# Reshaping a minibinder against TATA-box-binding protein

The target is eukaryotic TATA-box-binding protein, which recognizes promoter DNA. Its site is a sheet of largely hydrophobic and uncharged polar side chains, bordered by loops carrying phenylalanines and arginines. A 67-residue minibinder meets it with two helices.

Target sequence: MPASEIAELVPQLHNVVCTVNLGCKLDLKSIALLARNAEYNPKRFAAVIMRIREPRTTALLFSSGKMVCTGGKSEEQSRLAARKYARIIQKLGFPAKFLDFKIQNMVGSCDVKFPIRLEPLVLSHQQFASYEPELFPGLVYRMIKPRIVLLIFVSGKVVLTGAKVRNTFAFSVFQDKKELLHSY

Starting binder: EEDTEEEKEAKRAKNRKVLRPILEDQLKEVKELVGEEDFEAVLEVAVEQAGKLVNEIIEEYERRRRR

Computed backbone of the complex, before any changes:
Amino acid sequence: MPASEIAELVPQLHNVVCTVNLGCKLDLKSIALLARNAEYNPKRFAAVIMRIREPRTTALLFSSGKMVCTGGKSEEQSRLAARKYARIIQKLGFPAKFLDFKIQNMVGSCDVKFPIRLEPLVLSHQQFASYEPELFPGLVYRMIKPRIVLLIFVSGKVVLTGAKVRNTFAFSVFQDKKELLHSY
Amino acid sequence: EEDTEEEKEAKRAKNRKVLRPILEDQLKEVKELVGEEDFEAVLEVAVEQAGKLVNEIIEEYERRRRR
């Protein structure tokens, strides 16, 4: 085996989406007026968009008190960022709590380090894969176990999405798929 | 011959249209949590962020082929 396969493929997380319930209703106009890093255009979005630099993330704040935090590159970064947003809301005078934190989606990528012939792949895996290169240059492979979606490119790059825990992307599952892709 | 910025953005928008139903399904619990109207904002941001990764992969491959 090549030395790169001995080190095992671990997808790099690109984006983590999480949710938290702040446990109180939010006055979005007040937040937009008082916060330095908030944007509110209700004709386009029903949410206040807020950003912090560390961890570099974006939060969507809804009048219901629900918050969606995006852009974290790990579960830990996402939780830290979400707590920072909750603290900002508390400092603005809302009785914000931090309830029901949950990781909702992870997007990552890896490189299998060999090119992949997508036309033979789709023909042999028609029940899982779709490949329409005039529409999209990658093959969309919908795995059933684990339930995630792979976007597979001729270059050997693979985007993985749909996991709620990092071990869903676990290298053992992905290693088996890499060996299958190597056949093509 | 390089694409104009308008042509690059059109391809990026096309790629995001492919991502949208994928992410909509994967974020269905968020839709239940925030409601369908509010979910549109969540989905747009999620599609934009995943699209940055996908578009860079596609555009990097295209740059290599032109050399």

All structures and binding effects here are computed, not measured. Each mutant is compared with the template, the best design so far. Residues belong to the binder unless marked as the target's.

## 1. V34L

Problem: What does V34L do in the first helix?

Solution: Predicted affinity is higher. Val34 touches target Phe62, and the longer leucine also reaches target Lys66, probably burying more hydrophobic surface. This mutant becomes the template.

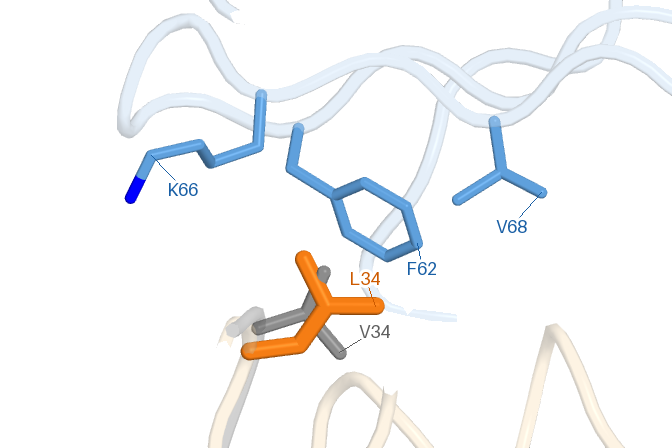
V34L near target Phe62, Lys66 and Val68, with the old side chain gray, the new one orange and target residues blue. Here and below, any dashes link polar atoms that lie close in one sampled model; the description keeps to bonds found in a majority of the models.

## 2. L34Y+D38I

Problem: How does L34Y+D38I fare?

Solution: It brings a predicted loss. Tyr34 gives up leucine's contacts with target Phe62 and Lys66 to hydrogen-bond with target Gln104. Ile38 keeps target Phe62 and adds Lys66, while Gln26 loses hydrogen bonds. Neither mutation can be singled out, and the template stays.

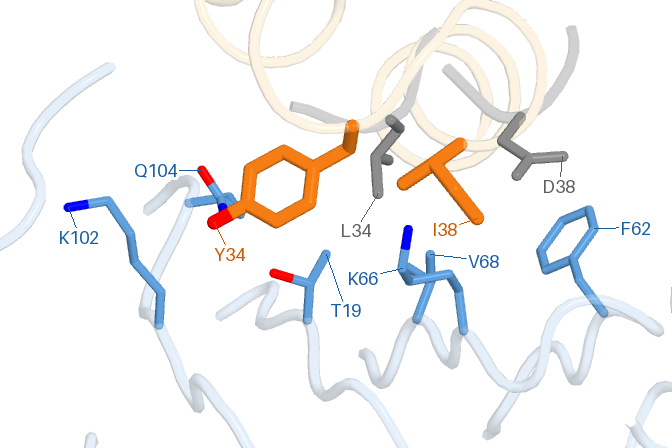
L34Y+D38I near target Phe62, Lys66 and Gln104, with the old binder overlaid on the new pose.

## 3. A41W+Q49S

Problem: What follows from A41W+Q49S in the second helix?

Solution: Predicted affinity is far lower, and no reliable binding arrangement emerges. In the template, Ala41 rests against target Phe45, and Gln49 hydrogen-bonds to target Asn15 and Thr70. Tryptophan may be too bulky, serine too short, or both.

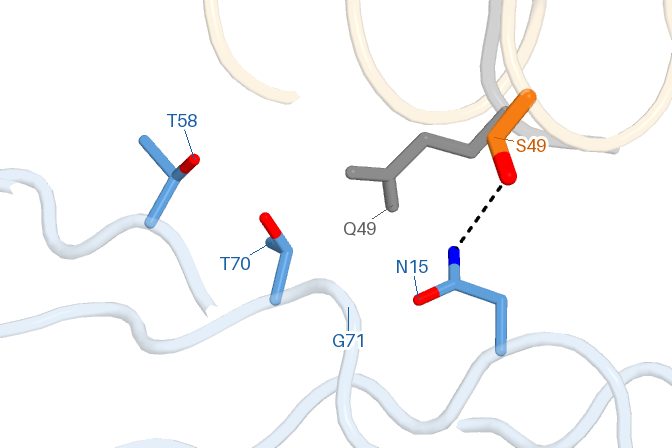
Q49S near target Asn15, Thr58 and Thr70.

## 4. D38N

Problem: Does removing a charge with D38N matter?

Solution: Predicted affinity is essentially unchanged. Asparagine touches target Phe62 just as aspartate does, suggesting that the charge is dispensable. The template keeps Asp38.

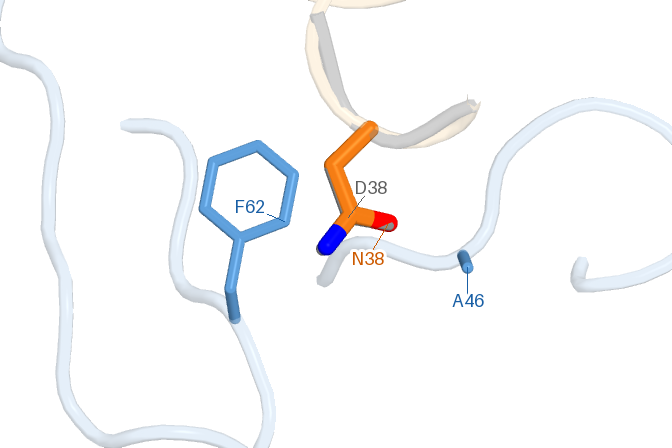
D38N beside target Ala46 and Phe62.

## 5. I22F+A41K

Problem: What is the effect of I22F+A41K?

Solution: The predicted loss is large. Phe22 extends isoleucine's contact with target Val149 to Val140 and Arg142, and Lys41 still meets target Phe45. However, Glu44 loses its salt bridge to target Arg44, which the nearby lysine might repel. Either mutation could be responsible.

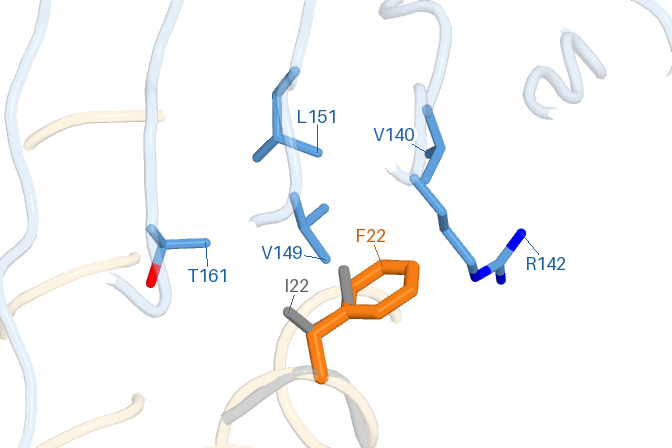
I22F near target Val140, Arg142 and Val149.

## 6. E29K+D38N

Problem: What happens with E29K+D38N?

Solution: The result is a predicted gain, and both mutations enter the template. Asn38 keeps target Phe62 and is neutral on its own, which points to E29K. Yet Lys29 sacrifices salt bridges to target Lys102 and Lys164 and sits near the like charge of Lys102. Leu27 newly touches target Asn105, but Gln26 loses its hydrogen bond there. These contacts do not explain the gain.

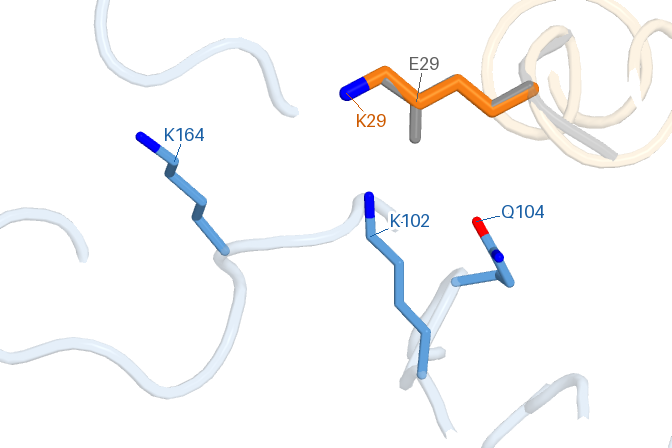
E29K near target Lys102, Gln104 and Lys164.

## 7. E40M+L53N

Problem: How does the interface respond to E40M+L53N?

Solution: Predicted affinity is much lower, and the binder settles differently. Glu40 only grazes target Phe45, and Met40 finds no lasting partner. Leu53 lies against target His14, Ser109 and Val159, whereas Asn53 retains only His14. Lost hydrophobic packing is a plausible cause, though the mutations are not separated.

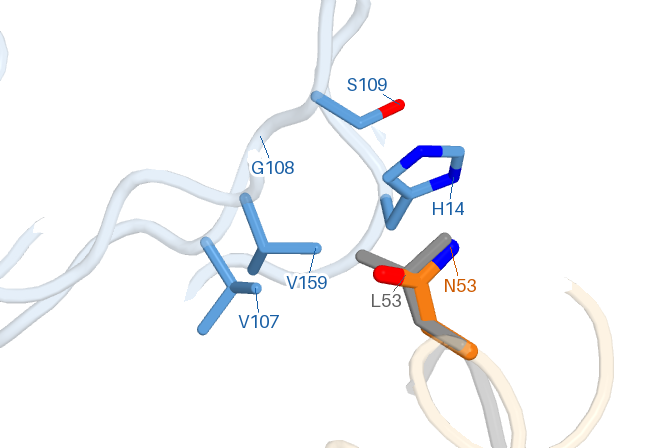
L53N near target His14, Ser109 and Val159.

## 8. L53M

Problem: What about L53M?

Solution: This is a predicted loss. Methionine keeps target His14 and Val159 and exchanges Ser109 for Val107 and Gly108. Both side chains are hydrophobic, so branched, less flexible leucine may simply fit better. Leu53 stays.

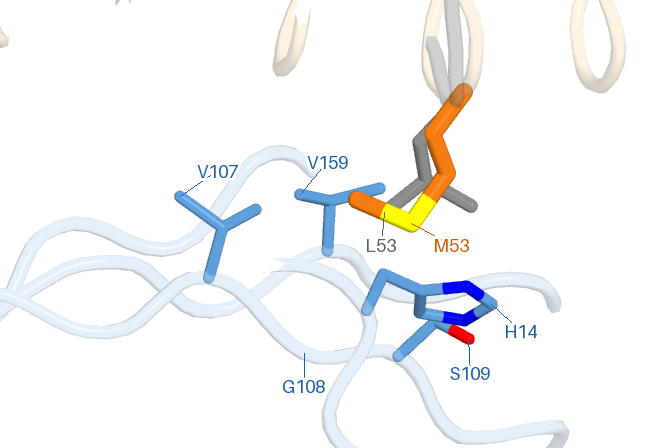
M53 from L53M near target His14, Val107, Gly108 and Val159.

## 9. N38G

Problem: What comes of N38G?

Solution: Predicted affinity is lower. Asn38 leans on target Phe62, which glycine hardly reaches. Glycine's flexibility may also weaken the helix.

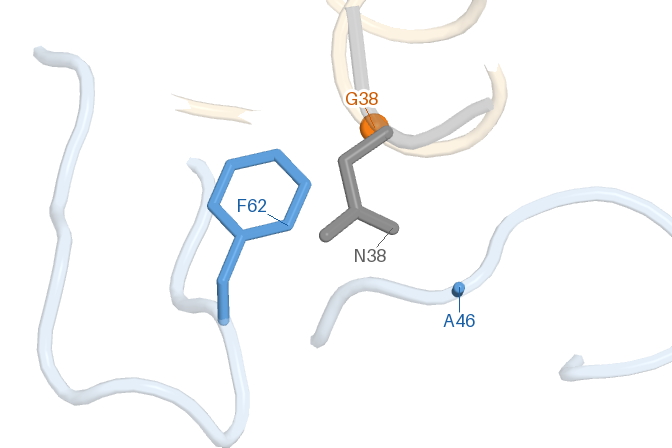
N38G beside target Ala46 and Phe62.

## 10. A46V

Problem: Does A46V make a difference?

Solution: Predicted affinity is higher, and Val46 joins the template. Ala46 has no consistent partner, while valine reaches target Val17 and probably fills a hydrophobic gap. That apparently outweighs contacts lost elsewhere, including that of Leu27 with the same target valine.

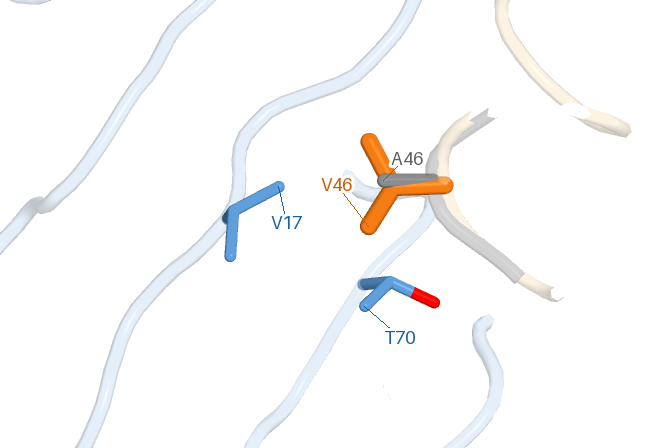
A46V near target Val17 and Thr70.

## 11. N38R

Problem: How does N38R compare?

Solution: It gives a predicted loss. Arginine still touches target Phe62 but gains no partner, and Leu27 parts from target Asn105. A long, positive side chain may suit this lysine- and arginine-bordered site poorly, though the contacts leave the cause open.

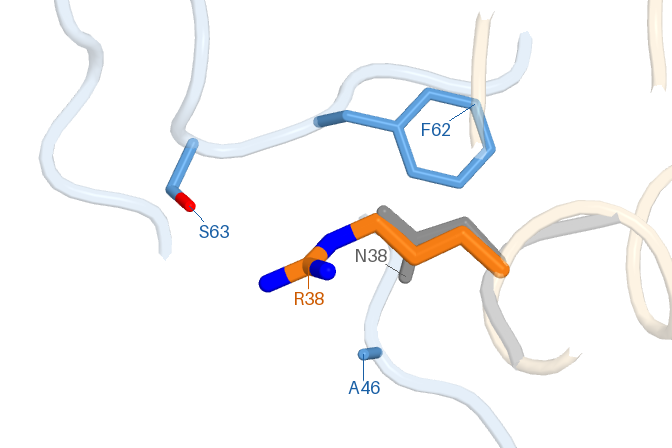
N38R near target Ala46, Phe62 and Ser63.

## 12. D25E+L33H

Problem: Where does D25E+L33H lead?

Solution: Predicted affinity is lower. The salt bridge from position 25 moves from target Arg147 to Arg142. His33 gains a backbone hydrogen bond with target Lys66 but loses leucine's packing against target Thr19 and Lys66. Either exchange could be costly, and the template keeps Asp25 and Leu33.

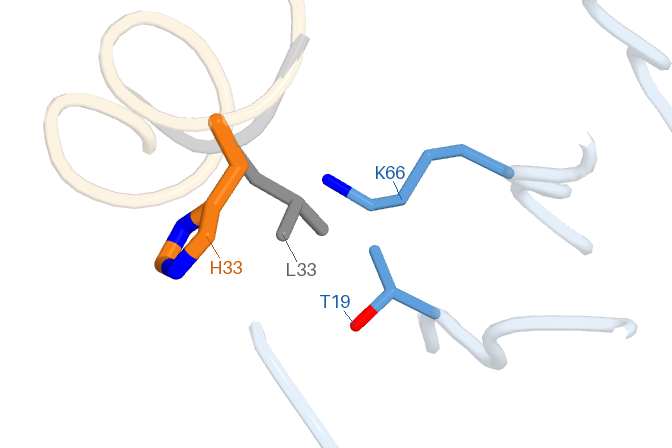
L33H beside target Thr19 and Lys66.

## 13. N15R+K52A

Problem: What does N15R+K52A change?

Solution: Predicted affinity stays about level. Arg15 touches target Phe136 as asparagine does, and neither residue at position 52 engages the target steadily. Asp25 loses its salt bridge to target Arg147, with no evident net cost. Neither mutation is kept.

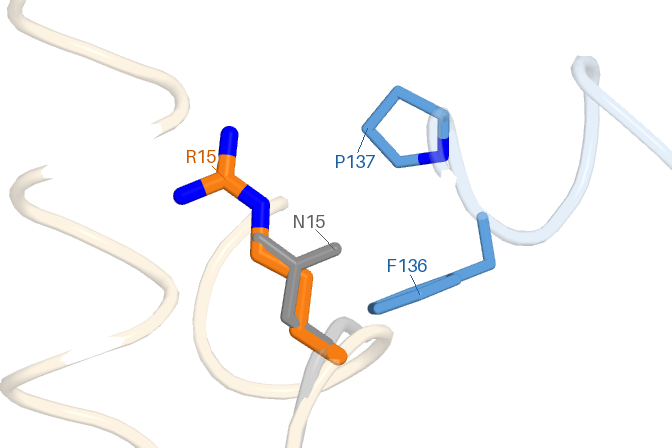
N15R near target Phe136 and Pro137.

## 14. E44S

Problem: What results from E44S?

Solution: A predicted loss follows. Glu44 pairs with target Arg44 and lies along target Phe45. Serine forfeits the salt bridge and only brushes the ring, suggesting that charge, length or both matter.

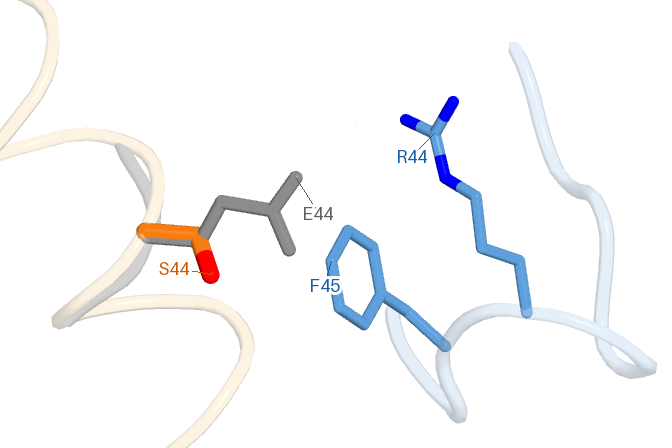
E44S beside target Arg44 and Phe45.

## 15. I58V

Problem: How is I58V received?

Solution: Predicted affinity is lower. Valine keeps isoleucine's partners, target Pro137 and Phe153, but with one carbon fewer it probably fills the space less well. Val54 also loses touch with target Val159.

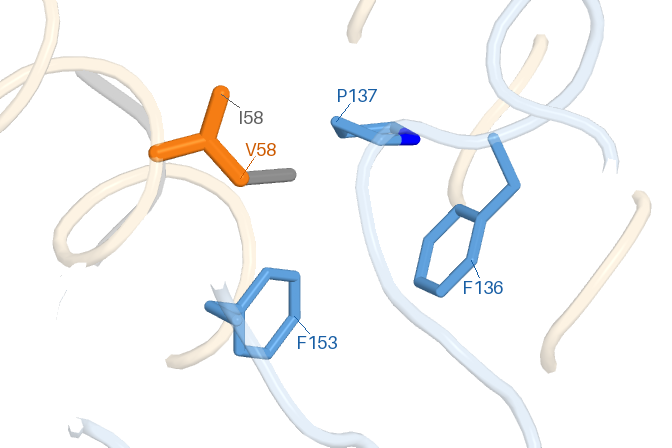
I58V near target Phe136, Pro137 and Phe153.

## 16. Q26N

Problem: What does shortening an amide side chain with Q26N do?

Solution: The mutant shows a predicted loss. Gln26 hydrogen-bonds to the target's Thr161 side chain and to the backbone of Thr161 and Gly162. Asparagine keeps the side-chain bond but trades the backbone bonds for target Asn105, probably for lack of reach. Gln26 stays.

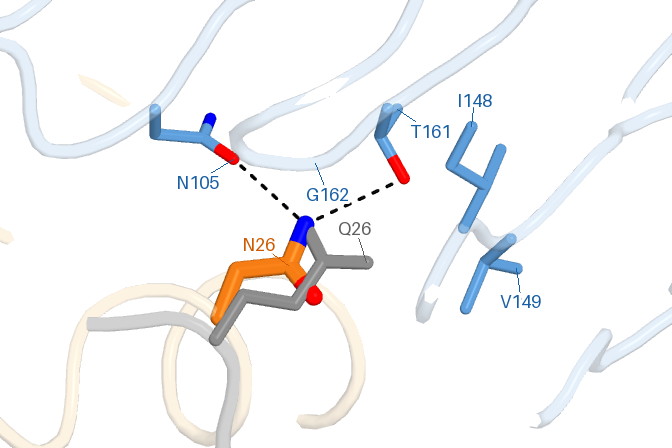
Q26N near target Asn105, Thr161 and Gly162.

## What this target wants

The best design carries E29K+V34L+D38N+A46V, with a confidently modelled interface and far higher predicted affinity than the start.

Final binder: EEDTEEEKEAKRAKNRKVLRPILEDQLKKVKELLGEENFEAVLEVVVEQAGKLVNEIIEEYERRRRR

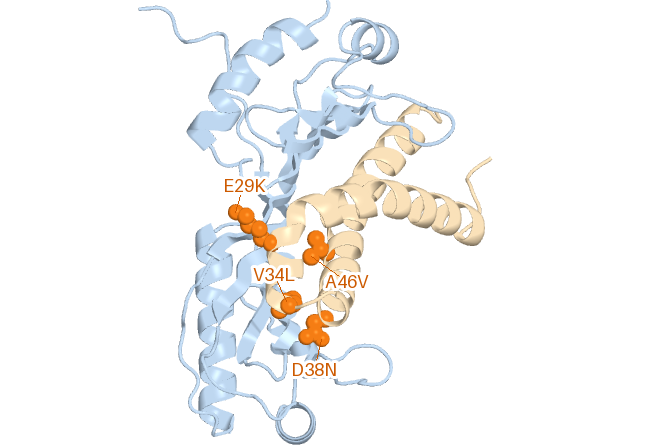
The final complex, with the target pale blue, the binder pale orange and side chains that differ from the start as orange spheres.

The predictions favor closely fitted aliphatic side chains: Leu34 against target Phe62 and Lys66, Val46 against target Val17, Leu53 against target His14 and Val159, and Ile58 against target Pro137 and Phe153.

Among polar contacts, they favor long side chains: Gln26 reaching the target backbone at Thr161 and Gly162, and Glu44 pairing with target Arg44. Position 38 suits asparagine or aspartate beside target Phe62. Lys29 is favored in combination with Asn38, so a salt bridge is not automatically worth keeping.

The predictions disfavor shorter residues at 26, 44 and 58, methionine at 53, and glycine or arginine at 38. They also suggest caution about enlarging Ala41, shortening Gln49, making position 53 polar, or placing rings at 22, 33 and 34, although those changes appear only in double mutants.